The target was actinodefensin-associated protein B, or possibly one domain of it, with this sequence: MTAPARNPSGRFVLGPRVRLTWLPFGGAVLLNEKTLALAECVEEDAAVMGRLLAGERPDPGDPDVRRVVRDLLTSQWLVVTDEAK

Its site combined strand residues with neighboring helices and loops, and presented several acidic side chains, some nonpolar ones and a cluster of arginines.

The binder was an antibody Fv, which started as: VH: QVQLQQSGPRLVRPSQTLSLTCAISGDSVSSRSFGWSWIRQSPSRGLEWLGRTYLRFQWRNDYAVSVKSRITVNPDTSRNQFTLQLNSVTPEDTALYYCAREVIHYIQGFSSVINYWGQGTLVTVSS VL: QSALTQPASVSGSPGQSITISCTGTSSNIGGGKFVNWYQQHPDKAPKVLLYEDSERASGVSSRFSGSKSGNTASLTISGLQAEDQADYHCSSLDSSNRTVFGGGTKLTVL

This is the structural model for those sequences.
């Protein structure tokens, strides 16, 4: 069993053709404008995403953060850029 | 702390409707992070998920195929509870019934886990 | 019968490791759906042990671990203890977001 790996040292940005809309009472919606795929973030997940996009490093010890990072990267809602290096 | 308090009759006659109520404290039934579900357990069938209700832009339901023609799960926002109605019961519906809270996530498709279970109500369907 | 297949029983001695399998189809586990695991002691409601294939619920010992490959998920319990004697249930989602359970596995600690 390995410890949870930290994400790469780059910064998180929206994936290609992804549009983010914040919901007025918390939460967010992501739309891929090329594929028309849609994802929904509930309030606490949207908060994690917002901190990632603002440049905060994710806490690999928090299972909710790990899930949000995994899900956003796996579906390419977010991608990591090496420009921060 | 979330607490789930079940109520309802323990004996129901065949052909009648089984009705159970689950009162929620510590959370709102209207939370978009949760789903509210019913599961039953019997020696012959094991655990059997029956259905859920949840708020995703509007109230939605998912029901198990085996009961979908007879089941209704409804939220009651004014009393902060949710209910099970199962029509036309037979002795095969005799089981220990649980209400439960599911944590639901939507980023990578729909996913859920039951992270709190009520204590159960044994319901017997018999003449 | 059950949508997911589990062995009916498994046994082990204190200190040993055991593994409980949960096999589904392409419409659930094999379709990339997460697997959750629940522990149920006699006369008690189940409680979640693992979710999202391998994440431990709060307070669950690291002796419990999970993995998934293809259509099959596995729960491994290392360093068996007497209190691990219980029923273990796996669950997943089908392609229409319905929860499906395995038949359950009774673990006996000898």
């Amino acid at each position: 069993m390995t410890a949870p790996a930290r994400n790469p040292s780059g910064r998180f940005v929206l994936g290609p053709r992804v549009r983010l809309t914040w919901l007025p009472f918390g939460g967010a919606v992501l739309l891929n404008e090329k594929t028309l795929a849609l994802a929904e973030c509930v309030e606490e997940d949207a908060a994690v995403m917002g901190r990632l996009l603002a440049g905060e490093r994710p806490d690999p010890g928090d299972p909710d953060v790990r899930r949000v990072v995994r899900d956003l990267l796996t579906s390419q809602w977010l991608v990591v850029t090496d420009e921060a290096k | 702390q979330v607490q789930l308090q079940q109520s309802g009759p323990r004996l129901v006659r065949p052909s009648q409707t089984l009705s159970l109520t689950c009162a929620i404290s510590g959370d709102s039934v209207s939370s978009r992070s949760f789903g509210w579900s019913w599961i039953r357990q019997s020696p012959s069938r094991g655990l059997e998920w029956l259905g859920r209700t949840y708020l995703r832009f509007q109230w939605r339901n998912d029901y198990a195929v085996s009961v979908k023609s007879r089941i209704t799960v409804n939220p009651d926002t004014s009393r902060n509870q949710f209910t099970l109605q199962l029509n036309s019961v037979t002795p095969e519906d005799t089981a220990l019934y649980y209400c439960a809270r599911e944590v639901i996530h939507y980023i990578q498709g729909f996913s859920s886990v039951i992270n709190y279970w009520g204590q159960g109500t044994l319901v017997t369907v018999s003449s | 019968q059950s949508a997911l297949t589990q062995p009916a029983s498994v046994s082990g001695s204190p200190g040993q490791s055991i593994t409980i399998s949960c096999t589904g189809t392409s419409s659930n586990i094999g379709g990339g759906k997460f697997v959750n695991w629940y522990q149920q002691h006699p006369d008690k409601a189940p409680k979640v042990l693992l979710y999202e294939d391998s994440e431990r619920a709060s307070g669950v010992s690291s002796r419990f671990s999970g993995s998934k490959s293809g259509n099959t998920a596995s729960l491994t319990i290392s360093g068996l203890q007497a209190e691990d004697q219980a029923d273990y249930h796996c669950s997943s989602l089908d392609s229409s977001n319905r929860t499906v359970f395995g038949g359950g596995t009774k673990l006996t600690v000898l």

All structures and outcomes here came from computational prediction, and none was tested experimentally. Binder residues are marked HC (heavy chain) or LC (light chain), and unmarked residues belong to the target. Numbering runs sequentially along each chain, following no antibody scheme.

## Candidate 1: HC V103K, I104V and Q108S

Three substitutions were made in CDR-H3. HC Val103 had no stable target contact, HC Ile104 grazed Val42, and HC Gln108 lay against Asp71 and Thr74 while hydrogen bonding to Ser75. What the trio produced was much tighter predicted binding, and it became the running best.

HC Lys103 formed a salt bridge with Glu44, HC Val104 still grazed Val42, and HC Ser108 packed against Asp71 and hydrogen bonded to it. HC Ile107 gained a backbone-to-backbone hydrogen bond with Glu40, while LC Glu52 lost its salt bridge to Arg67. The new charge pair plausibly helped, but no substitution was isolated.

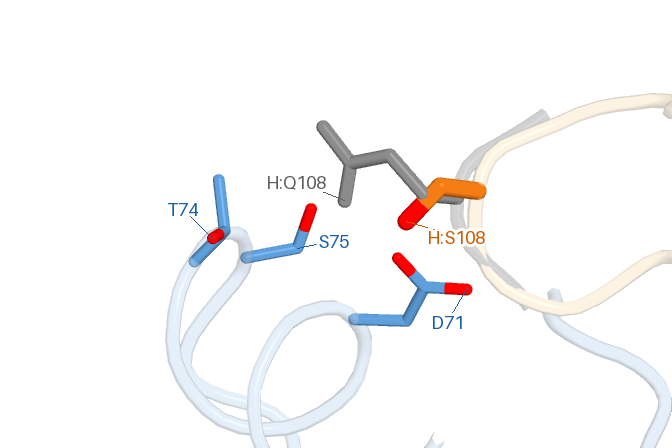
HC Q108S beside Asp71, Thr74 and Ser75, with the old side chain gray, the new one orange and target residues blue. Dashes in these pictures mark polar contacts in a single prediction; the discussion ignores those that don't recur across predictions.

## Candidate 2: HC R56N, H105K and I107N

HC Arg56 in CDR-H2 had paired with Glu40, and HC His105 had hydrogen bonded to Asp45 and Arg67. HC Ile107 had nestled among Cys41, Asp45, Asp71 and Leu72. Relative to the running best, replacing all three seemed to strongly disfavor complex formation in the model.

No reliable pose emerged. Putting a polar amide in the isoleucine's place was one possible cause among several.

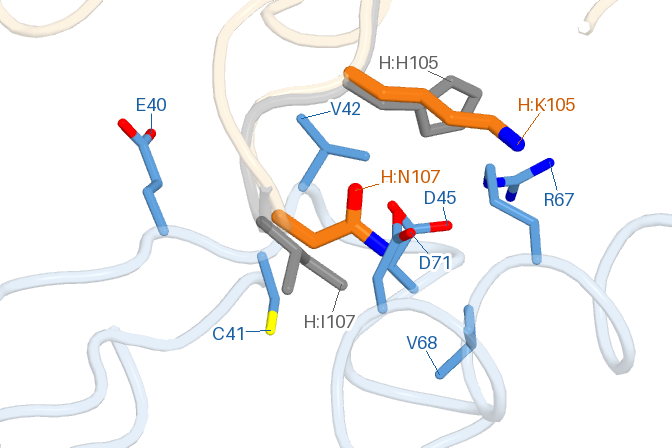
HC I107N and H105K overlaid on the earlier pose, near Glu40, Cys41, Asp45, Arg67 and Asp71.

## Candidate 3: LC Y51R

The framework residue LC Tyr51 had only brushed Pro63. For the LC Y51R variant, the predicted strength of binding shrank.

The arginine formed a salt bridge with Asp64, so the contacts alone did not explain the decline. Extra positive charge near the target's arginines may have outweighed the new pair.

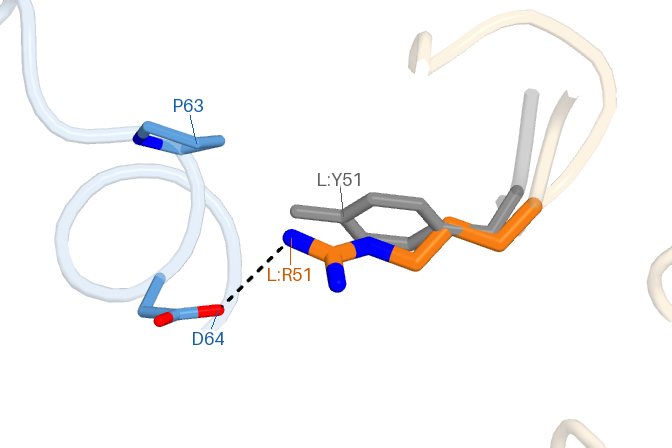
LC Y51R beside Pro63 and Asp64.

## Candidate 4: HC S33M, I107K and S108N

HC Ser33 in CDR-H1 had hydrogen bonded to Glu44 and HC Ser108 to Asp71, while HC Ile107 reached both Cys41 and Leu72. With all three replaced, binding was expected to fall far below that of the running best.

The binder could not be placed with confidence. Confining a lysine's charge in partly nonpolar surroundings was probably costly, even with aspartates nearby, though the other substitutions may have contributed.

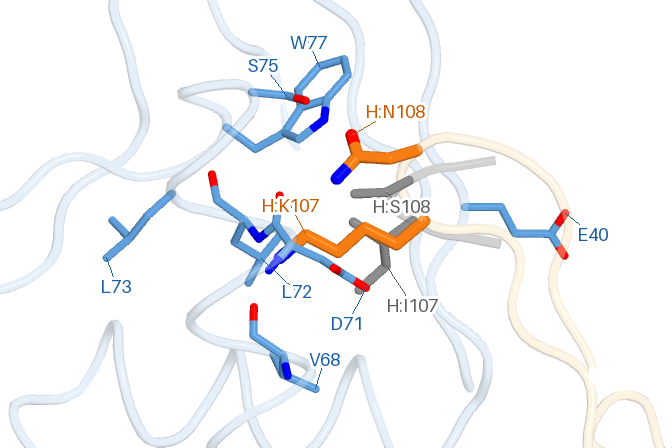
HC I107K and S108N overlaid on the earlier pose, near Glu40, Asp71, Leu72, Ser75 and Trp77.

## Candidate 5: LC E52W

LC Glu52 in CDR-L2 had rested against Arg67 and formed a salt bridge with Arg70. One would expect the LC E52W variant, compared with the running best, to bind more weakly.

The tryptophan spread over Pro63, Asp64 and Arg67. Arg67 also gained contacts with HC Ser111 and LC Phe34 but lost its hydrogen bond to HC His105. Broader packing apparently could not repay the loss of that bond and the salt bridge.

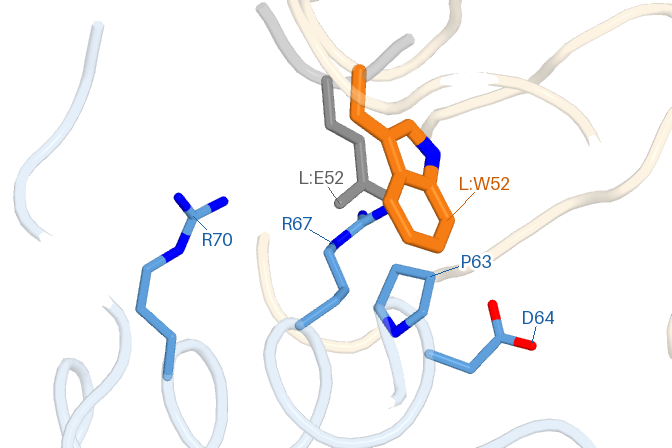
LC E52W among Pro63, Asp64, Arg67 and Arg70.

## Candidate 6: HC I107M

Methionine replaced HC Ile107, which had touched Cys41, Asp45, Asp71 and Leu72 and bonded to the Glu40 backbone. What this substitution produced was weaker predicted binding.

Methionine kept all those contacts, leaving no obvious explanation. A branched, less flexible isoleucine may fit the space better and give up less freedom on binding.

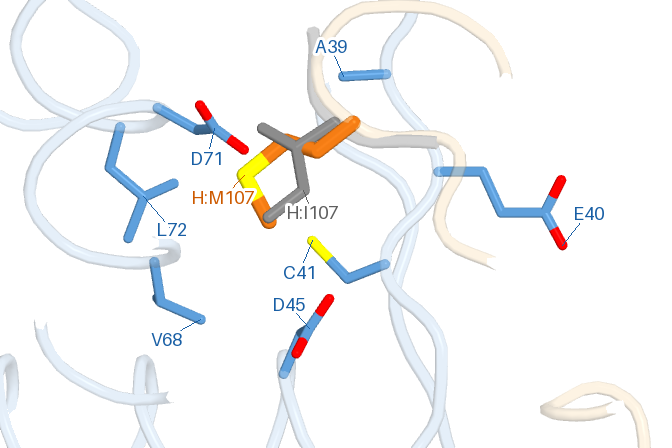
HC I107M with Glu40, Cys41, Asp45, Asp71 and Leu72.

## Candidate 7: LC E55L

LC Glu55 in CDR-L2 had formed a salt bridge with Arg66. Relative to the running best, LC E55L was predicted to disfavor complex formation heavily.

The leucine leaned on Arg67 instead. LC Tyr51 gained a hydrogen bond to Asp64 and LC Glu52 regained its bridge to Arg67, while HC Ser108 lost its packing against Asp71. So large a drop despite those gains suggested that pairing with Arg66 mattered.

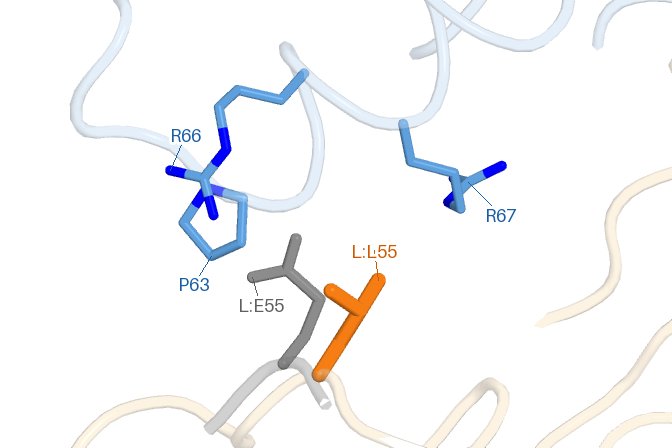
LC E55L near Pro63, Arg66 and Arg67.

## Candidate 8: HC Y106F

HC Tyr106 in CDR-H3 had lain against Glu40 and Val42. For the HC Y106F variant, which lacked only the hydroxyl, computed binding strength declined.

Phenylalanine kept both contacts and HC Ser108 gained a hydrogen bond to Ser75, but HC Ile107 lost its backbone bond to Glu40. The hydroxyl may have suited this acidic surface or helped position the loop, although no target hydrogen bond to it was seen.

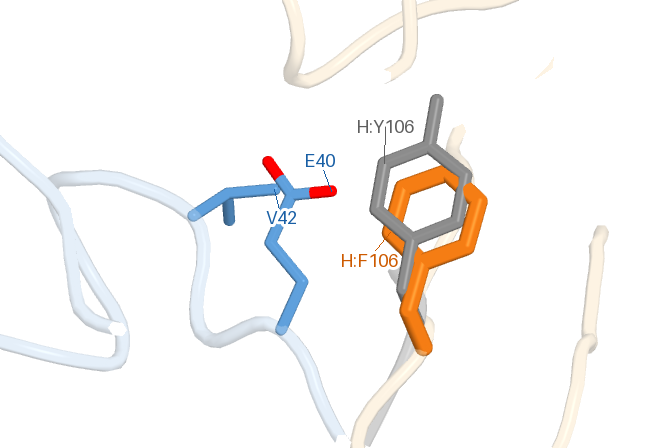
HC Y106F beside Glu40 and Val42.

## Candidate 9: HC I107H

Histidine took the place of HC Ile107 among Cys41, Asp45, Asp71 and Leu72. With this substitution, binding was expected to decrease sharply relative to the running best.

The prediction settled on no dependable arrangement. Since nothing else had changed, this position appeared central to the interface, and a flat, polar ring probably fitted poorly where an aliphatic chain had sat.

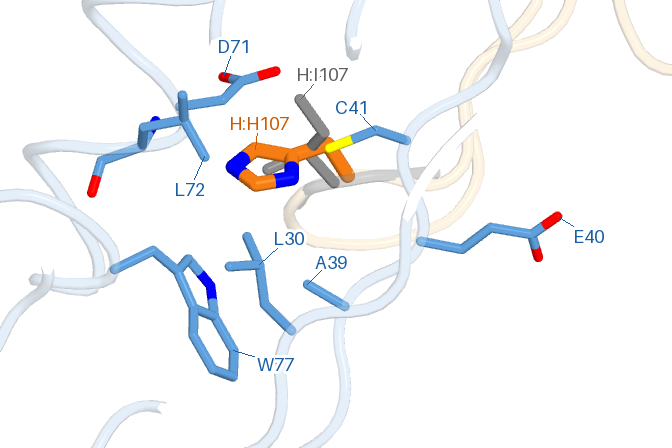
HC I107H overlaid on the earlier pose, near Glu40, Cys41, Asp71, Leu72 and Trp77.

## Candidate 10: HC S108Y

HC Ser108 had met Asp71 through both packing and a hydrogen bond. One would expect the HC S108Y variant to hold the target less tightly than the running best did.

Tyrosine covered Asp71, Thr74 and Ser75. Glu40 traded HC Arg56 for HC Arg32 as its salt bridge partner, HC Phe57 reached Leu38, and the backbone bond of HC Ile107 moved from Glu40 to Trp77. The bulky ring may have pushed the heavy chain into a less favorable fit.

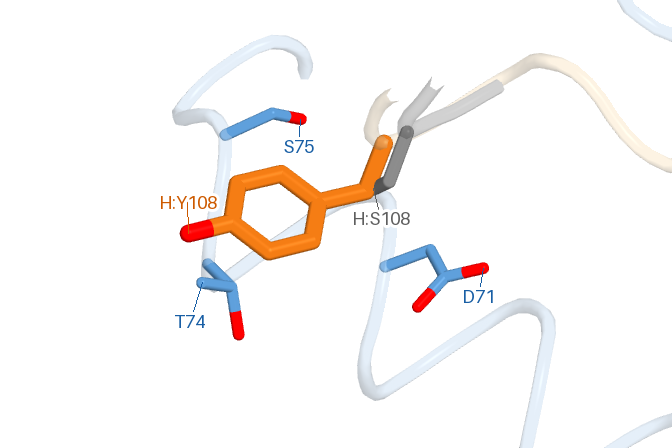
HC S108Y with Asp71, Thr74 and Ser75.

## Candidate 11: HC S108A

Alanine removed the hydroxyl from HC Ser108, a hydrogen bonding partner of Asp71. What HC S108A produced was tighter predicted binding, and it was carried forward in the running best.

Alanine still sat against Asp71, and the HC Ile107 backbone bonded to Trp77 in place of Glu40. That switch had also occurred with tyrosine, so it could not alone explain the gain. More likely, a methyl group fitted closely without the cost of stripping water from a hydroxyl.

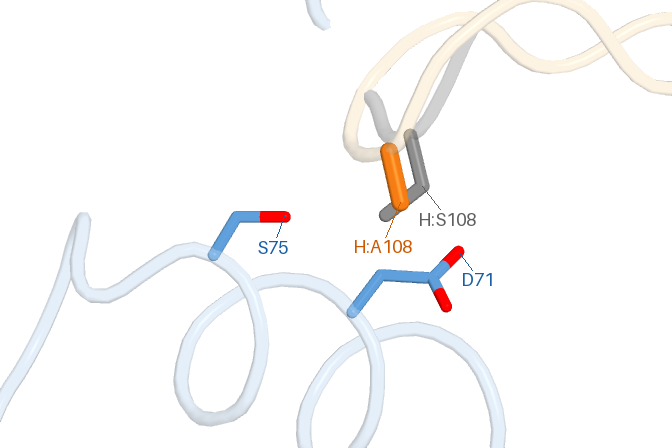
HC S108A beside Asp71 and Ser75.

## Candidate 12: HC A108V

HC Ala108 had packed against Asp71 alone. Relative to the new running best, HC A108V seemed to disfavor the modelled complex.

Valine kept that contact and HC Lys103 added packing against Glu44, but HC Ile107 lost its bond to Trp77 and LC Phe34 came away from Arg70. Even two more methyl groups were apparently enough to disturb the fit.

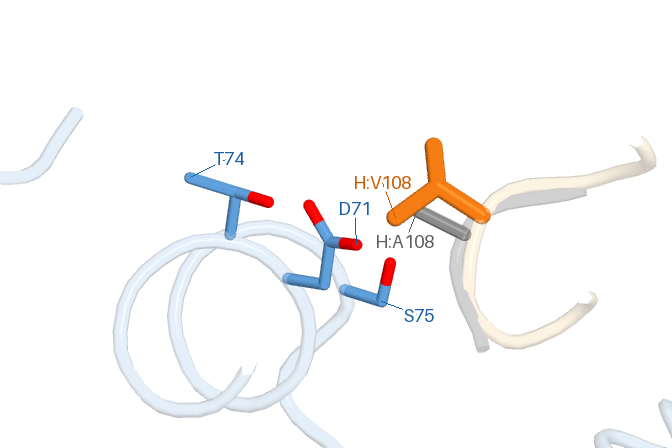
HC A108V near Asp71, Thr74 and Ser75.

## Candidate 13: HC S33N, HC R56K and LC E55W

HC Ser33 had hydrogen bonded to Glu44, while HC Arg56 and LC Glu55 had bridged to Glu40 and Arg66, respectively. For this triple variant, predicted binding strength shrank greatly.

HC Asn33 bonded to the backbone of Glu43 and Glu44, HC Lys56 scarcely reached Glu40, and LC Trp55 lay against Pro63 and Arg66. HC Lys103 gained a bridge to Asp64. Losing the Arg66 charge pair was a likely contributor, given the result for LC E55L.

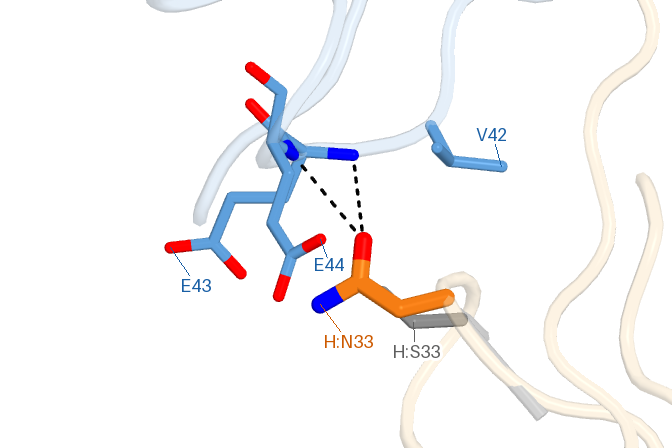
HC S33N beside Val42, Glu43 and Glu44.

## Candidate 14: HC R32K, Y106P and A108I

HC Arg32 in CDR-H1 had skimmed Val42, HC Tyr106 had covered Glu40 and Val42, and HC Ala108 had touched Asp71. Once all three were substituted, binding was expected to drop steeply from the running best.

No trustworthy pose was obtained. Proline removes an aromatic ring and constrains the backbone, and isoleucine adds bulk where valine had already hurt, so either could have disrupted CDR-H3.

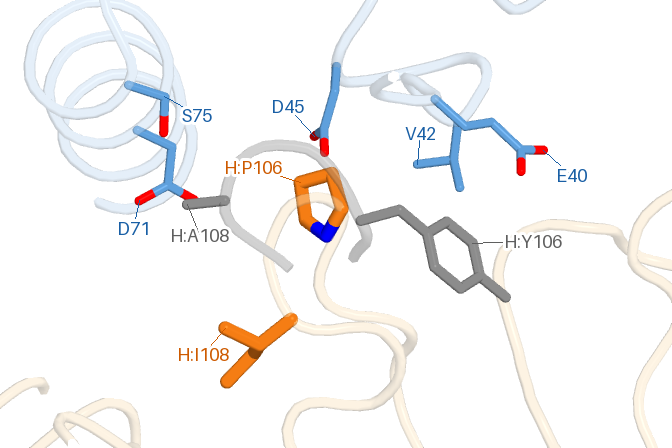
HC Y106P and A108I overlaid on the earlier pose, near Glu40, Val42, Asp45, Asp71 and Ser75.

## Candidate 15: HC R32S, V104I and Y106D

HC Arg32 and HC Val104 had lightly touched Val42, and HC Tyr106 had packed against both it and Glu40. One would expect this variant to bind far more weakly than the running best.

HC Ser32 bonded to the Glu43 backbone and HC Ile104 packed against Val42, but HC Asp106 put a negative charge beside Glu40. Repulsion and the missing ring probably outweighed the gains, which included a bridge from HC Arg60 to Glu40, though the substitutions were not separated.

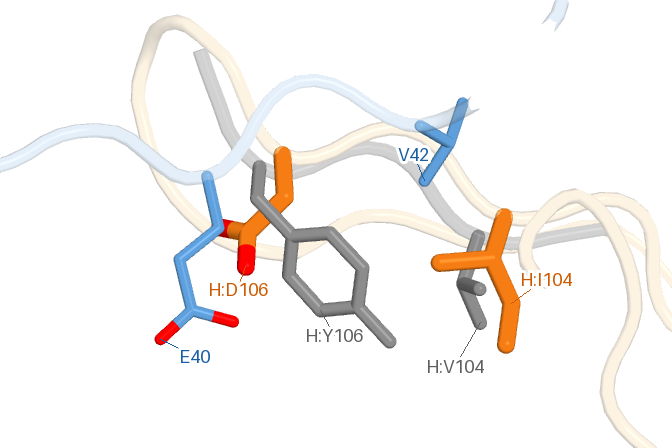
HC Y106D and V104I with Glu40 and Val42.

## Candidate 16: HC R56H

HC Arg56 had formed a salt bridge with Glu40. What HC R56H produced was tighter computed binding, making it the running best.

Histidine packed against Glu40, HC Arg32 took over the salt bridge, and HC Phe57 gained contact with Leu38. The compact ring seemingly let CDR-H2 settle against the strand while Glu40 kept a positive partner.

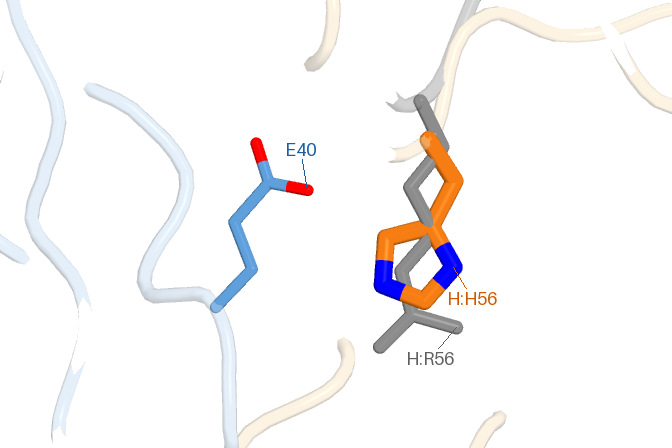
HC R56H beside Glu40.

## The resulting design and the target's preferences

Candidate 16 was the overall best and was predicted to bind far better than the starting design. It carried HC R56H, V103K, I104V and Q108A, giving: VH: QVQLQQSGPRLVRPSQTLSLTCAISGDSVSSRSFGWSWIRQSPSRGLEWLGRTYLHFQWRNDYAVSVKSRITVNPDTSRNQFTLQLNSVTPEDTALYYCAREKVHYIAGFSSVINYWGQGTLVTVSS VL: QSALTQPASVSGSPGQSITISCTGTSSNIGGGKFVNWYQQHPDKAPKVLLYEDSERASGVSSRFSGSKSGNTASLTISGLQAEDQADYHCSSLDSSNRTVFGGGTKLTVL

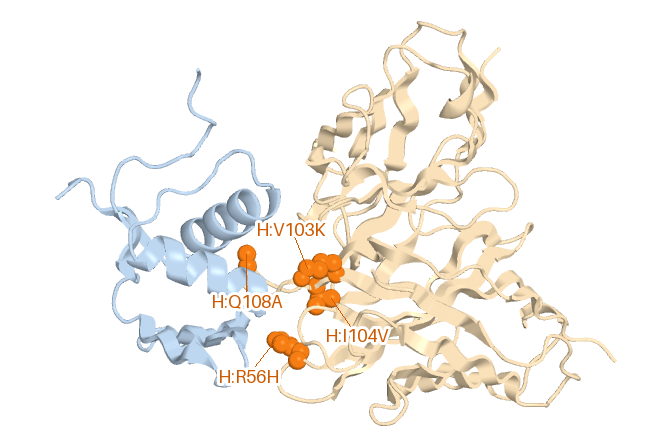
The whole final complex, with the target pale blue, the binder pale orange and side chains that differ from the start as orange spheres.

The predictions favored an interface centered on CDR-H3: branched, nonpolar HC Ile107 against Cys41 and Leu72, HC Tyr106 over Glu40 and Val42, and small HC Ala108 against Asp71. HC His105 bonded to Asp45 and Arg67, while HC His56 and HC Phe57 laid their rings against the strands.

Around this center, they favored complementary charge. HC Lys103 and HC Arg32 met Glu44 and Glu40, respectively, and LC Glu52 and LC Glu55 met Arg70 and Arg66. They disfavored polar or charged residues at HC 107, bulk at HC 108, an acid at HC 106 and arginine at LC 51. Even conservative swaps at HC 106 and HC 107 cost predicted affinity, as did trading either light chain glutamate for hydrophobic packing.